# Editing a nanobody against anti-sigma F factor antagonist

The target is anti-sigma F factor antagonist from Eubacteriales, a regulator of bacterial spore formation. The site considered here spans helices and adjoining loops, with hydrophobic side chains alongside serines and lysines.

Target sequence: MQLKFNVEDGCLIVEMHGELDHHSAEGVRIKVDNKIEELGVNKLIFDFTGVNFMDSSGIGVIIGRYKKLKDYDGKVAVVNLKPQIKKIFELSGLFKILNEYKTVQEALLSL

The binder is a 113-residue nanobody, with three binding loops (CDR1, CDR2 and CDR3) on a supporting framework.

Starting sequence: QVQLQESGGGLVQAGGSLRLSCAASGNISSILYFGWYRQAPGKEREFVAAIIDEDLKIYADSVKGRFTISRDNAKNTVYLQMNSLKPEDTAVYYCASIITEYWGQGTQVTVSS

Folding the sequences together gives this model.
Amino acid sequence: MQLKFNVEDGCLIVEMHGELDHHSAEGVRIKVDNKIEELGVNKLIFDFTGVNFMDSSGIGVIIGRYKKLKDYDGKVAVVNLKPQIKKIFELSGLFKILNEYKTVQEALLSL
Amino acid sequence: QVQLQESGGGLVQAGGSLRLSCAASGNISSILYFGWYRQAPGKEREFVAAIIDEDLKIYADSVKGRFTISRDNAKNTVYLQMNSLKPEDTAVYYCASIITEYWGQGTQVTVSS
């Protein structure tokens, strides 16, 4: 899993490339948490363009960042979801707490 | 690996209440998400409620305000308190973690008019 970080309009954008699973989840969590603390942001956009597979460990990273930022009136969005990834969020009811947008630009306008 | 067993279903009159339990065979303290699902005859399984912690609960619109999800990590149990039951709530209810591809046998809830 490779991560690329960008900051726009006070949002941390995490571009992900690879599988978001039990092998990569801890490393993603640590790097994202370090970046949140470094920048002092409370808005987070996960860009799934490079992600074709996610398991329960991966979704735990997303939920955990939502829970963390909720304490600071923060927001978490997911963008560019492929159909199989989107289905995981739909079936779990997680779109009731996570913001979904088609693109990073749409998320930036809406957060 | 945690194994989940549903119980507490039964026959109840419309307007009545039931409390479903989901007992786990292992320690659930490290499990971030638990969900309740239901499947009525001839319909697809649908999301009912989820709990991440006491401050982070999710409900389907059809049950919001009537159902309450809770978890007791010390008892390794997740609960669904169902109040103001309607005939439309008749279904087999399942508990699961988010990635479980296996659904247990469930517990039947029947709400008579």

All structures and outcomes here are computed rather than measured, so real binding may differ. Numbering runs sequentially along each chain and follows no antibody scheme. Each mutant is made from and compared with the current lead, the best design so far. Edits are always in the binder.

## Phenylalanine in place of Ile52

Is the mutant with phenylalanine in place of Ile52 expected to bind less well than the starting nanobody? No; better binding is predicted, and this mutant becomes the current lead.

In CDR2, isoleucine meets only the target's Ile63, while the ring also reaches Ile59, Ser92 and Leu94, probably filling this largely hydrophobic patch better. CDR1 shifts too: the binder's Leu32 leaves target Gly60 and Ile63 for Ser56, and the binder's Tyr33 moves its hydrogen bond from the backbone of target Ser92 to that of Ser56.

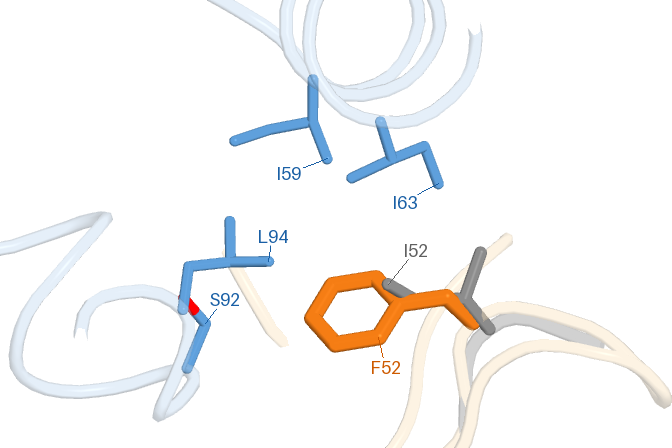
Phenylalanine (orange) in place of Ile52 (gray, with the old binder laid onto the new pose), beside target Ile59, Ile63, Ser92 and Leu94 (blue). These views use one predicted model apiece and draw its polar contacts as dashes; the text counts only contacts that most of the models share.

## Valine in place of Ile99

With valine in place of Ile99, would the complex be more or less stable? More stable, by prediction, so the edit is kept.

In CDR3, isoleucine touches the target's Asp55, Ser56, Ile59 and Ile88. The shorter valine retains Asp55 and Ile59 and adds nothing, so the contacts do not explain the gain.

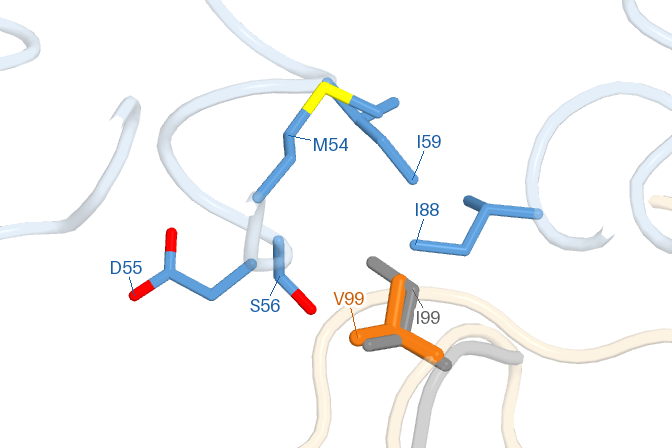
Valine in place of Ile99, with target Asp55, Ser56, Ile59 and Ile88.

## Leucine in place of Asp55

Is binding enhanced by leucine in place of the binder's Asp55? No, predicted binding is greatly diminished, and aspartate stays.

Either side chain at this CDR2 position only grazes the target's Lys67. The cost may come from trading a negative charge near that lysine for a hydrophobic group with little to rest against.

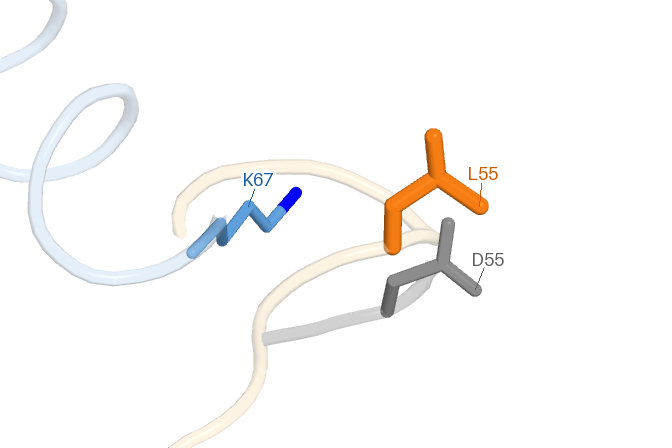
Leucine in place of Asp55, with target Lys67.

## Serine in place of Leu56

Does serine in place of Leu56 help, hurt or make no difference? It is predicted to hurt and is dropped.

This CDR2 leucine lies against the target's Ile63 and Ile97. Serine instead hydrogen-bonds to target Lys67, which loses its salt bridge with the binder's Asp53. The new bond apparently cannot repay those losses.

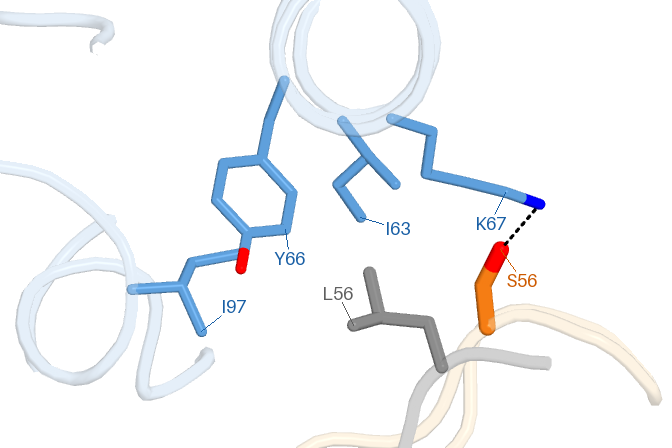
Serine in place of Leu56, with target Ile63, Tyr66, Lys67 and Ile97.

## Isoleucine in place of Leu32, lysine in place of Tyr33

Would one anticipate a drop in predicted binding with isoleucine in place of Leu32 and lysine in place of Tyr33? Yes, predicted binding is much weaker, and neither edit is kept.

In CDR1, isoleucine only brushes the target's Ser56, where leucine rests against it. Lysine touches that serine but loses tyrosine's hydrogen bond to its backbone and the contact with target Ile59. The binder's Glu101 gains contact with target Lys87. Losing the ring plausibly matters, though the edits' effects cannot be separated.

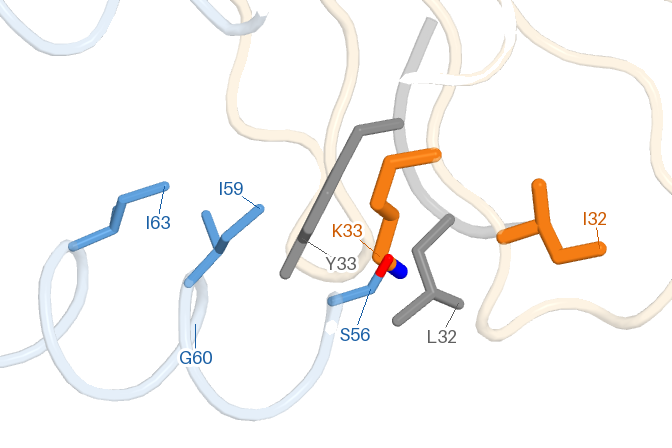
Isoleucine in place of Leu32 and lysine in place of Tyr33, with target Ser56, Ile59, Gly60 and Ile63.

## Methionine in place of Ile58

If methionine went in place of Ile58, would the complex be more or less stable? Far less stable in the prediction, so isoleucine remains.

This CDR2 isoleucine covers the target's Gly93, Leu94, Lys96 and Ile97. Methionine holds only Lys96 and Ile97. Both side chains are hydrophobic, which suggests that isoleucine's particular shape matters.

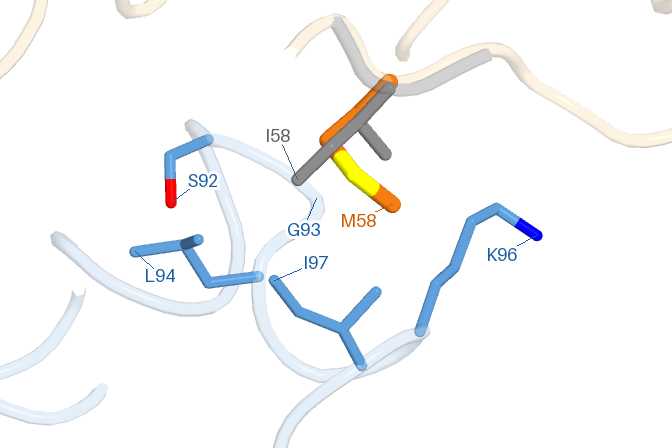
Methionine in place of Ile58, with target Gly93, Leu94, Lys96 and Ile97.

## Histidine in place of Leu32, phenylalanine in place of Leu56

Is binding enhanced by histidine in place of Leu32 and phenylalanine in place of Leu56? Yes, predicted binding is enhanced, and this mutant becomes the current lead.

Histidine keeps the contact with the target's Ser56 and adds a hydrogen bond that leucine cannot make. Phenylalanine retains target Ile63 and Ile97, and its broad ring extends to Tyr66 and Lys67. The binder's Phe52 loses touch with target Leu94. Either edit, or both, could supply the gain.

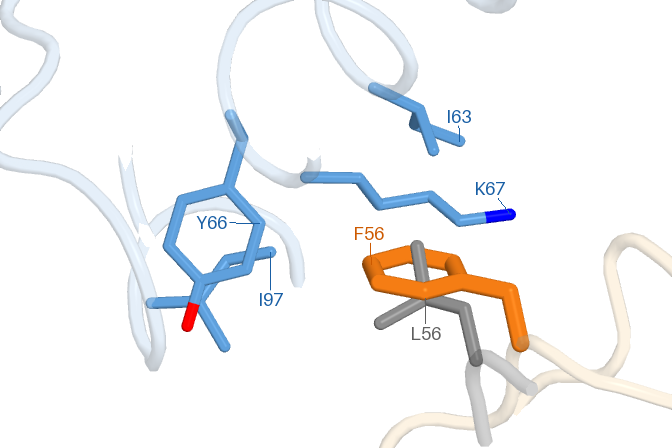
Phenylalanine in place of Leu56, with target Ile63, Tyr66, Lys67 and Ile97.

## Phenylalanine in place of Tyr33

Is phenylalanine in place of Tyr33 helpful, harmful or neutral? About neutral for predicted binding, and the current lead keeps tyrosine.

The ring still sits against the target's Ser56 and Ile59, but without the hydroxyl, the hydrogen bond to that serine's backbone disappears. The ring's packing seems to matter more than the bond.

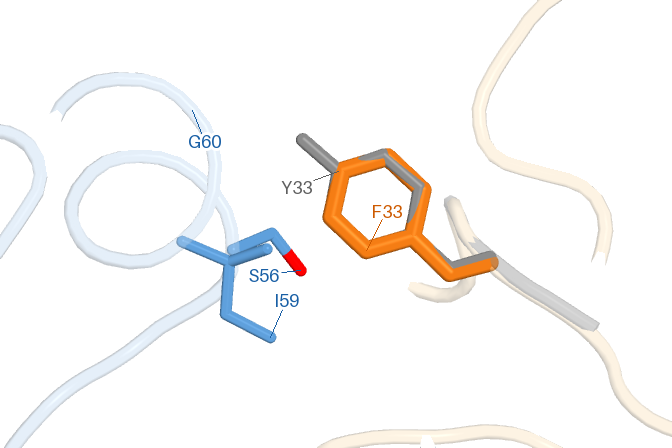
Phenylalanine in place of Tyr33, with target Ser56, Ile59 and Gly60.

## Leucine in place of Ile98

Is the mutant with leucine in place of Ile98 expected to bind less well? Yes, predicted binding is weaker, so isoleucine stays.

In CDR3, leucine keeps the contact with the target's Ser92 and adds Leu91, while the binder's Phe52 regains target Leu94. However, the binder's His32 loses its hydrogen bond and its Val99 parts from target Ile59. The altered branching may unsettle more than it adds.

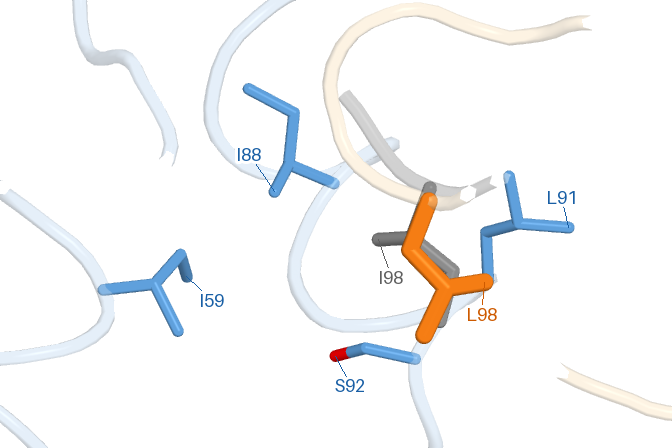
Leucine in place of Ile98, with target Ile59, Ile88, Leu91 and Ser92.

## Valine in place of Ile58, arginine in place of Tyr59

With valine in place of Ile58 and arginine in place of Tyr59, would the complex be more or less stable? Much less stable, as modelled, and both edits are dropped.

Valine keeps the target's Gly93 and Lys96 but no longer reaches Leu94 or Ile97, although the binder's Phe52 and Phe56 pick up that leucine. Arginine, like tyrosine, only skims target Lys96. Lost packing or repulsion between positive charges could be responsible.

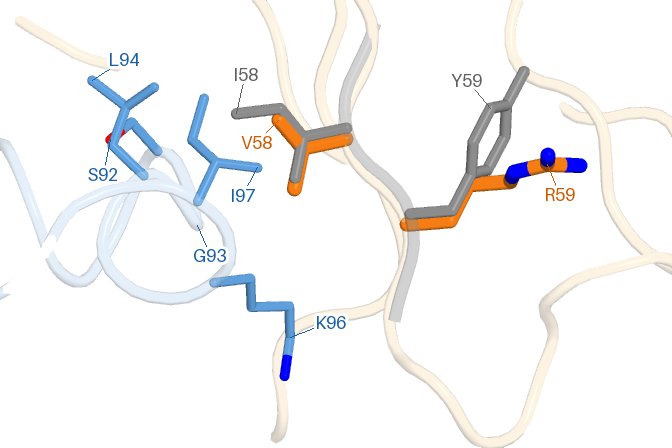
Valine in place of Ile58 and arginine in place of Tyr59, with target Gly93, Leu94, Lys96 and Ile97.

## Methionine in place of Phe56

Does methionine in place of Phe56 enhance binding? No, computed binding is diminished, and phenylalanine remains.

Methionine meets the same target residues, Ile63, Tyr66, Lys67 and Ile97, and the binder's Phe52 gains target Leu94. The contacts leave the decline unexplained, though a flexible chain may cost more to hold still than a ring.

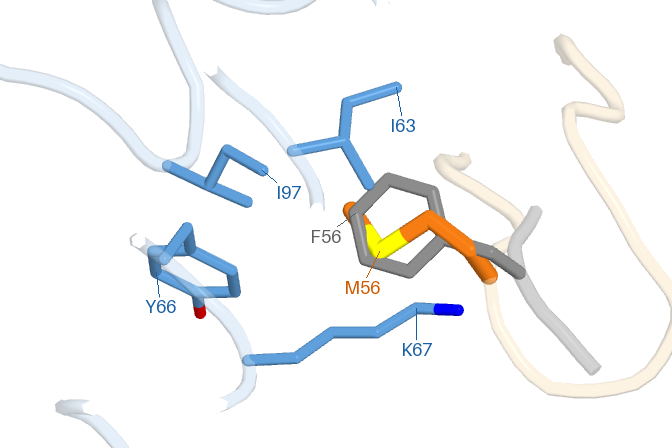
Methionine in place of Phe56, with target Ile63, Tyr66, Lys67 and Ile97.

## Glutamate in place of Phe52

Does glutamate in place of Phe52 help, hurt or change little? It hurts predicted binding badly and is discarded.

Glutamate keeps the target's Ile63 but loses Ile59 and Ser92. The binder's Tyr33 swings from target Ser56 to Ser92, its His32 loses a hydrogen bond, and its Phe56 gains target Leu94. A charge is probably costly against this hydrophobic patch.

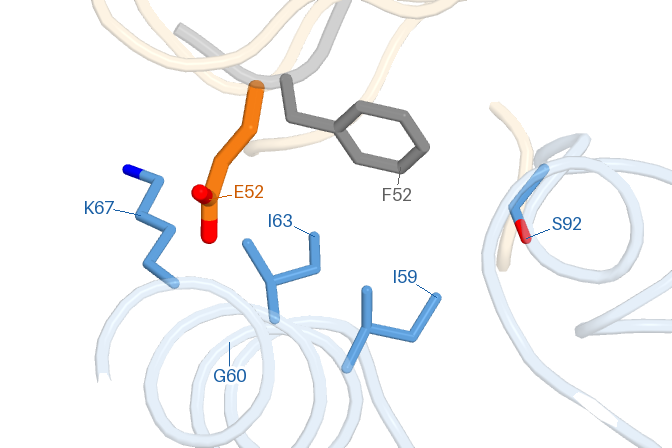
Glutamate in place of Phe52, with target Ile59, Ile63, Lys67 and Ser92.

## Histidine in place of Phe52

Would one anticipate a drop in predicted binding with histidine in place of Phe52? Yes, predicted binding is far weaker, and the current lead stands.

Histidine touches the target's Ile63 and hydrogen-bonds to the backbone of Ser56, but gives up Ile59 and Ser92. The binder's His32 and Tyr33 lose their bonds to target Ser56, with the tyrosine again turning to Ser92. A smaller, polar ring seems a poor substitute here.

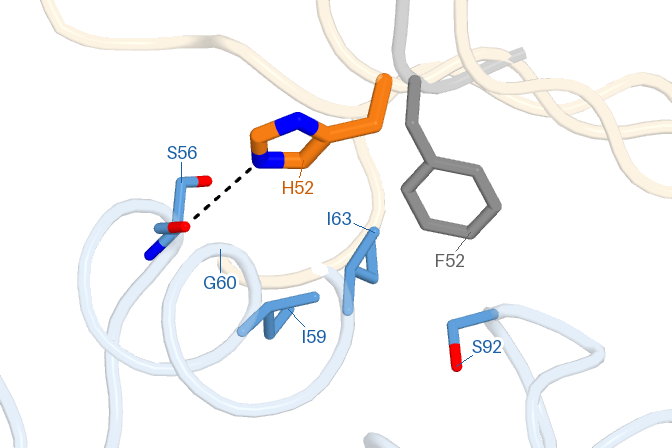
Histidine in place of Phe52, with target Ser56, Ile59, Ile63 and Ser92.

## Glutamine in place of Ser97

Would glutamine in place of Ser97 make the complex more or less stable? Far less stable, by prediction, so serine stays.

Neither residue makes lasting contact with the target from this CDR3 position. Yet target Ser56 loses the binder's His32 and bonds to the backbone of its Ile31, while the binder's Glu101 settles against target Lys87. The larger side chain may act indirectly, by displacing the loops.

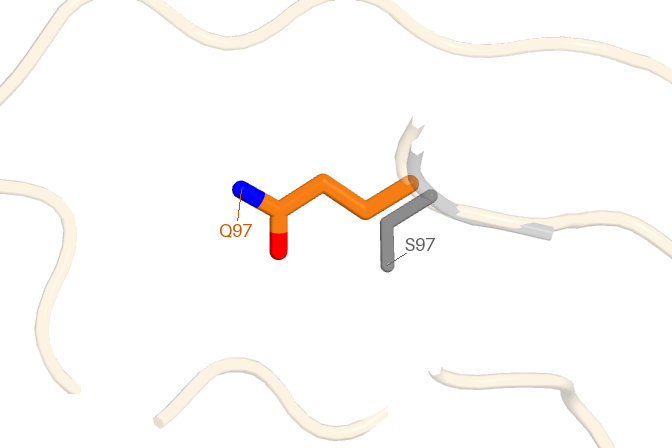
Glutamine in place of Ser97, with no target residue close enough to draw.

## Tyrosine in place of Phe56

Is binding enhanced by tyrosine in place of Phe56? No, it is predicted to fall sharply, and the edit is dropped.

Tyrosine retains the target's Ile63, Lys67 and Ile97 but loses Tyr66. The binder's Ile58 and Val99 also part from target Ile97 and Ile59, respectively. Accommodating the added hydroxyl may shift the wider interface.

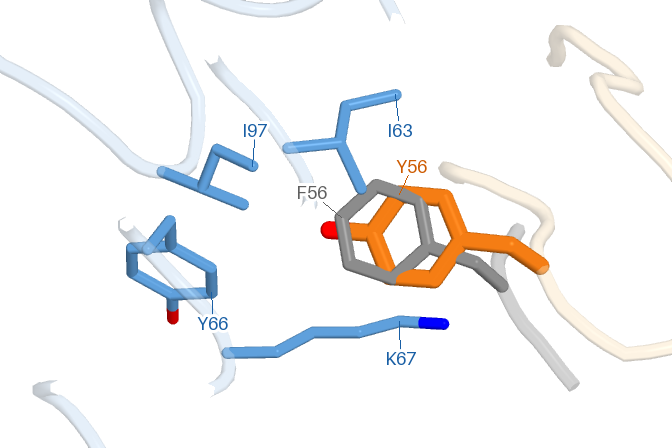
Tyrosine in place of Phe56, with target Ile63, Tyr66, Lys67 and Ile97.

## Isoleucine in place of Val99, glycine in place of Glu101

Is isoleucine in place of Val99, with glycine in place of Glu101, helpful, harmful or neutral? Very harmful to modelled binding, so neither is kept.

In the current lead, valine touches the target's Asp55, Ser56, Ile59 and Ile88; isoleucine keeps only Asp55 and Ser56. Glycine forfeits glutamate's salt bridge with target Lys87 and its contact with Leu91, and may loosen CDR3. Both edits could contribute.

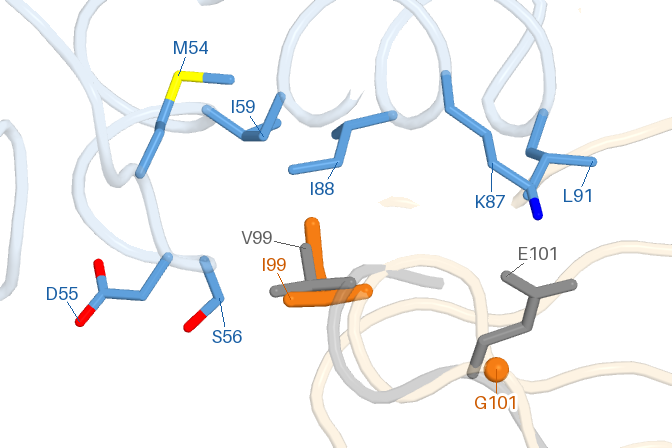
Isoleucine in place of Val99 and glycine in place of Glu101, with target Asp55, Ile59, Lys87, Ile88 and Leu91.

## Glutamine in place of Ala50, lysine in place of Tyr59

Is poorer binding to be expected with glutamine in place of Ala50 and lysine in place of Tyr59? Yes, much poorer binding is expected, and both are discarded.

In CDR2, alanine lightly touches the target's Ser92, and tyrosine its Lys96. The mutant cannot be placed reliably on the target, so crowding by glutamine and repulsion by lysine are only guesses.

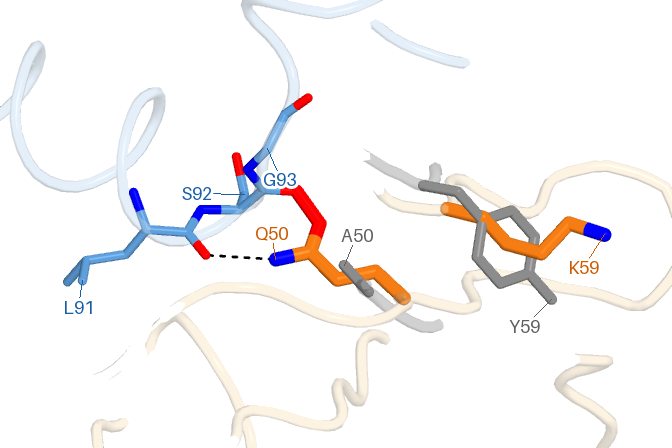
Glutamine in place of Ala50 and lysine in place of Tyr59, with target Leu91, Ser92 and Gly93.

## Tryptophan in place of Phe56, histidine in place of Val99

With tryptophan in place of Phe56 and histidine in place of Val99, would the complex be more or less stable? Much less stable in the prediction, and the current lead is unchanged.

Phenylalanine lies among the target's Ile63, Tyr66, Lys67 and Ile97, and valine's neighbours include target Ile59 and Ile88. The bulkier replacements may not fit, but the mutant's position is too uncertain to assign contacts, and neither edit is tested alone.

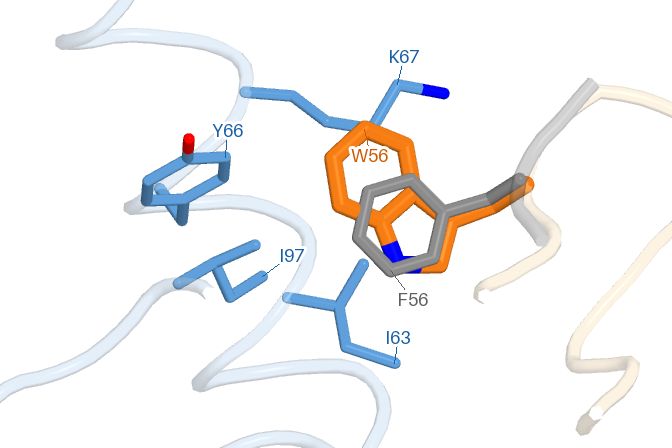
Tryptophan in place of Phe56, with target Ile63, Tyr66, Lys67 and Ile97.

## The resulting design

The best design overall carries histidine in place of Leu32, phenylalanine in place of both Ile52 and Leu56, and valine in place of Ile99. It is predicted to bind far better than the starting nanobody, with a confidently modelled interface.

Final sequence: QVQLQESGGGLVQAGGSLRLSCAASGNISSIHYFGWYRQAPGKEREFVAAIFDEDFKIYADSVKGRFTISRDNAKNTVYLQMNSLKPEDTAVYYCASIVTEYWGQGTQVTVSS

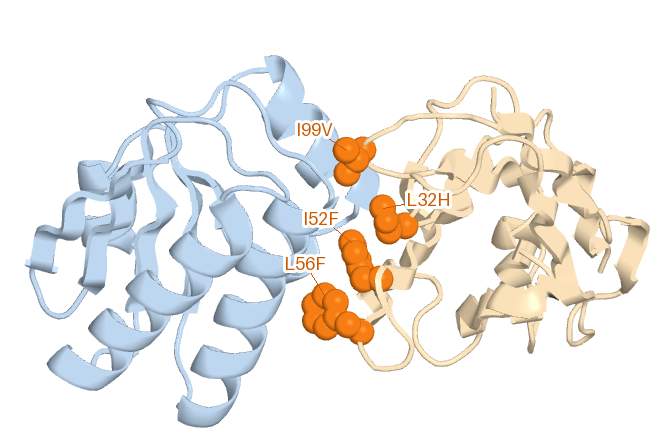
The whole final complex, with the target pale blue, the binder pale orange and side chains that differ from the start as orange spheres.

## What this target wants from a binder

The predictions favor a closely fitted hydrophobic CDR2. That means phenylalanine at position 52 against target Ile59 and Ile63, phenylalanine at 56 against target Ile63, Tyr66, Lys67 and Ile97, and isoleucine at 58 against target Gly93, Leu94, Lys96 and Ile97.

Around this core, they favor an aromatic ring at binder position 33, isoleucine at 98 and valine at 99. The binder's His32 bonds to target Ser56 and its Glu101 pairs with target Lys87, though neither is tested alone. The unedited framework adds Tyr37 and Trp103 against target Leu91, and Phe47 against target Ser92, Gly93 and Lys96.

The predictions disfavor polar or charged replacements at binder position 52, a small polar side chain at 56, and even close relatives such as tyrosine at 56, methionine at 58 and leucine at 98. Both mutants with a positive charge at 59 fare poorly, although each carries another edit. Finally, the predictions favor keeping the binder's Asp55 and Ser97, which appear to matter despite having little or no contact with the target.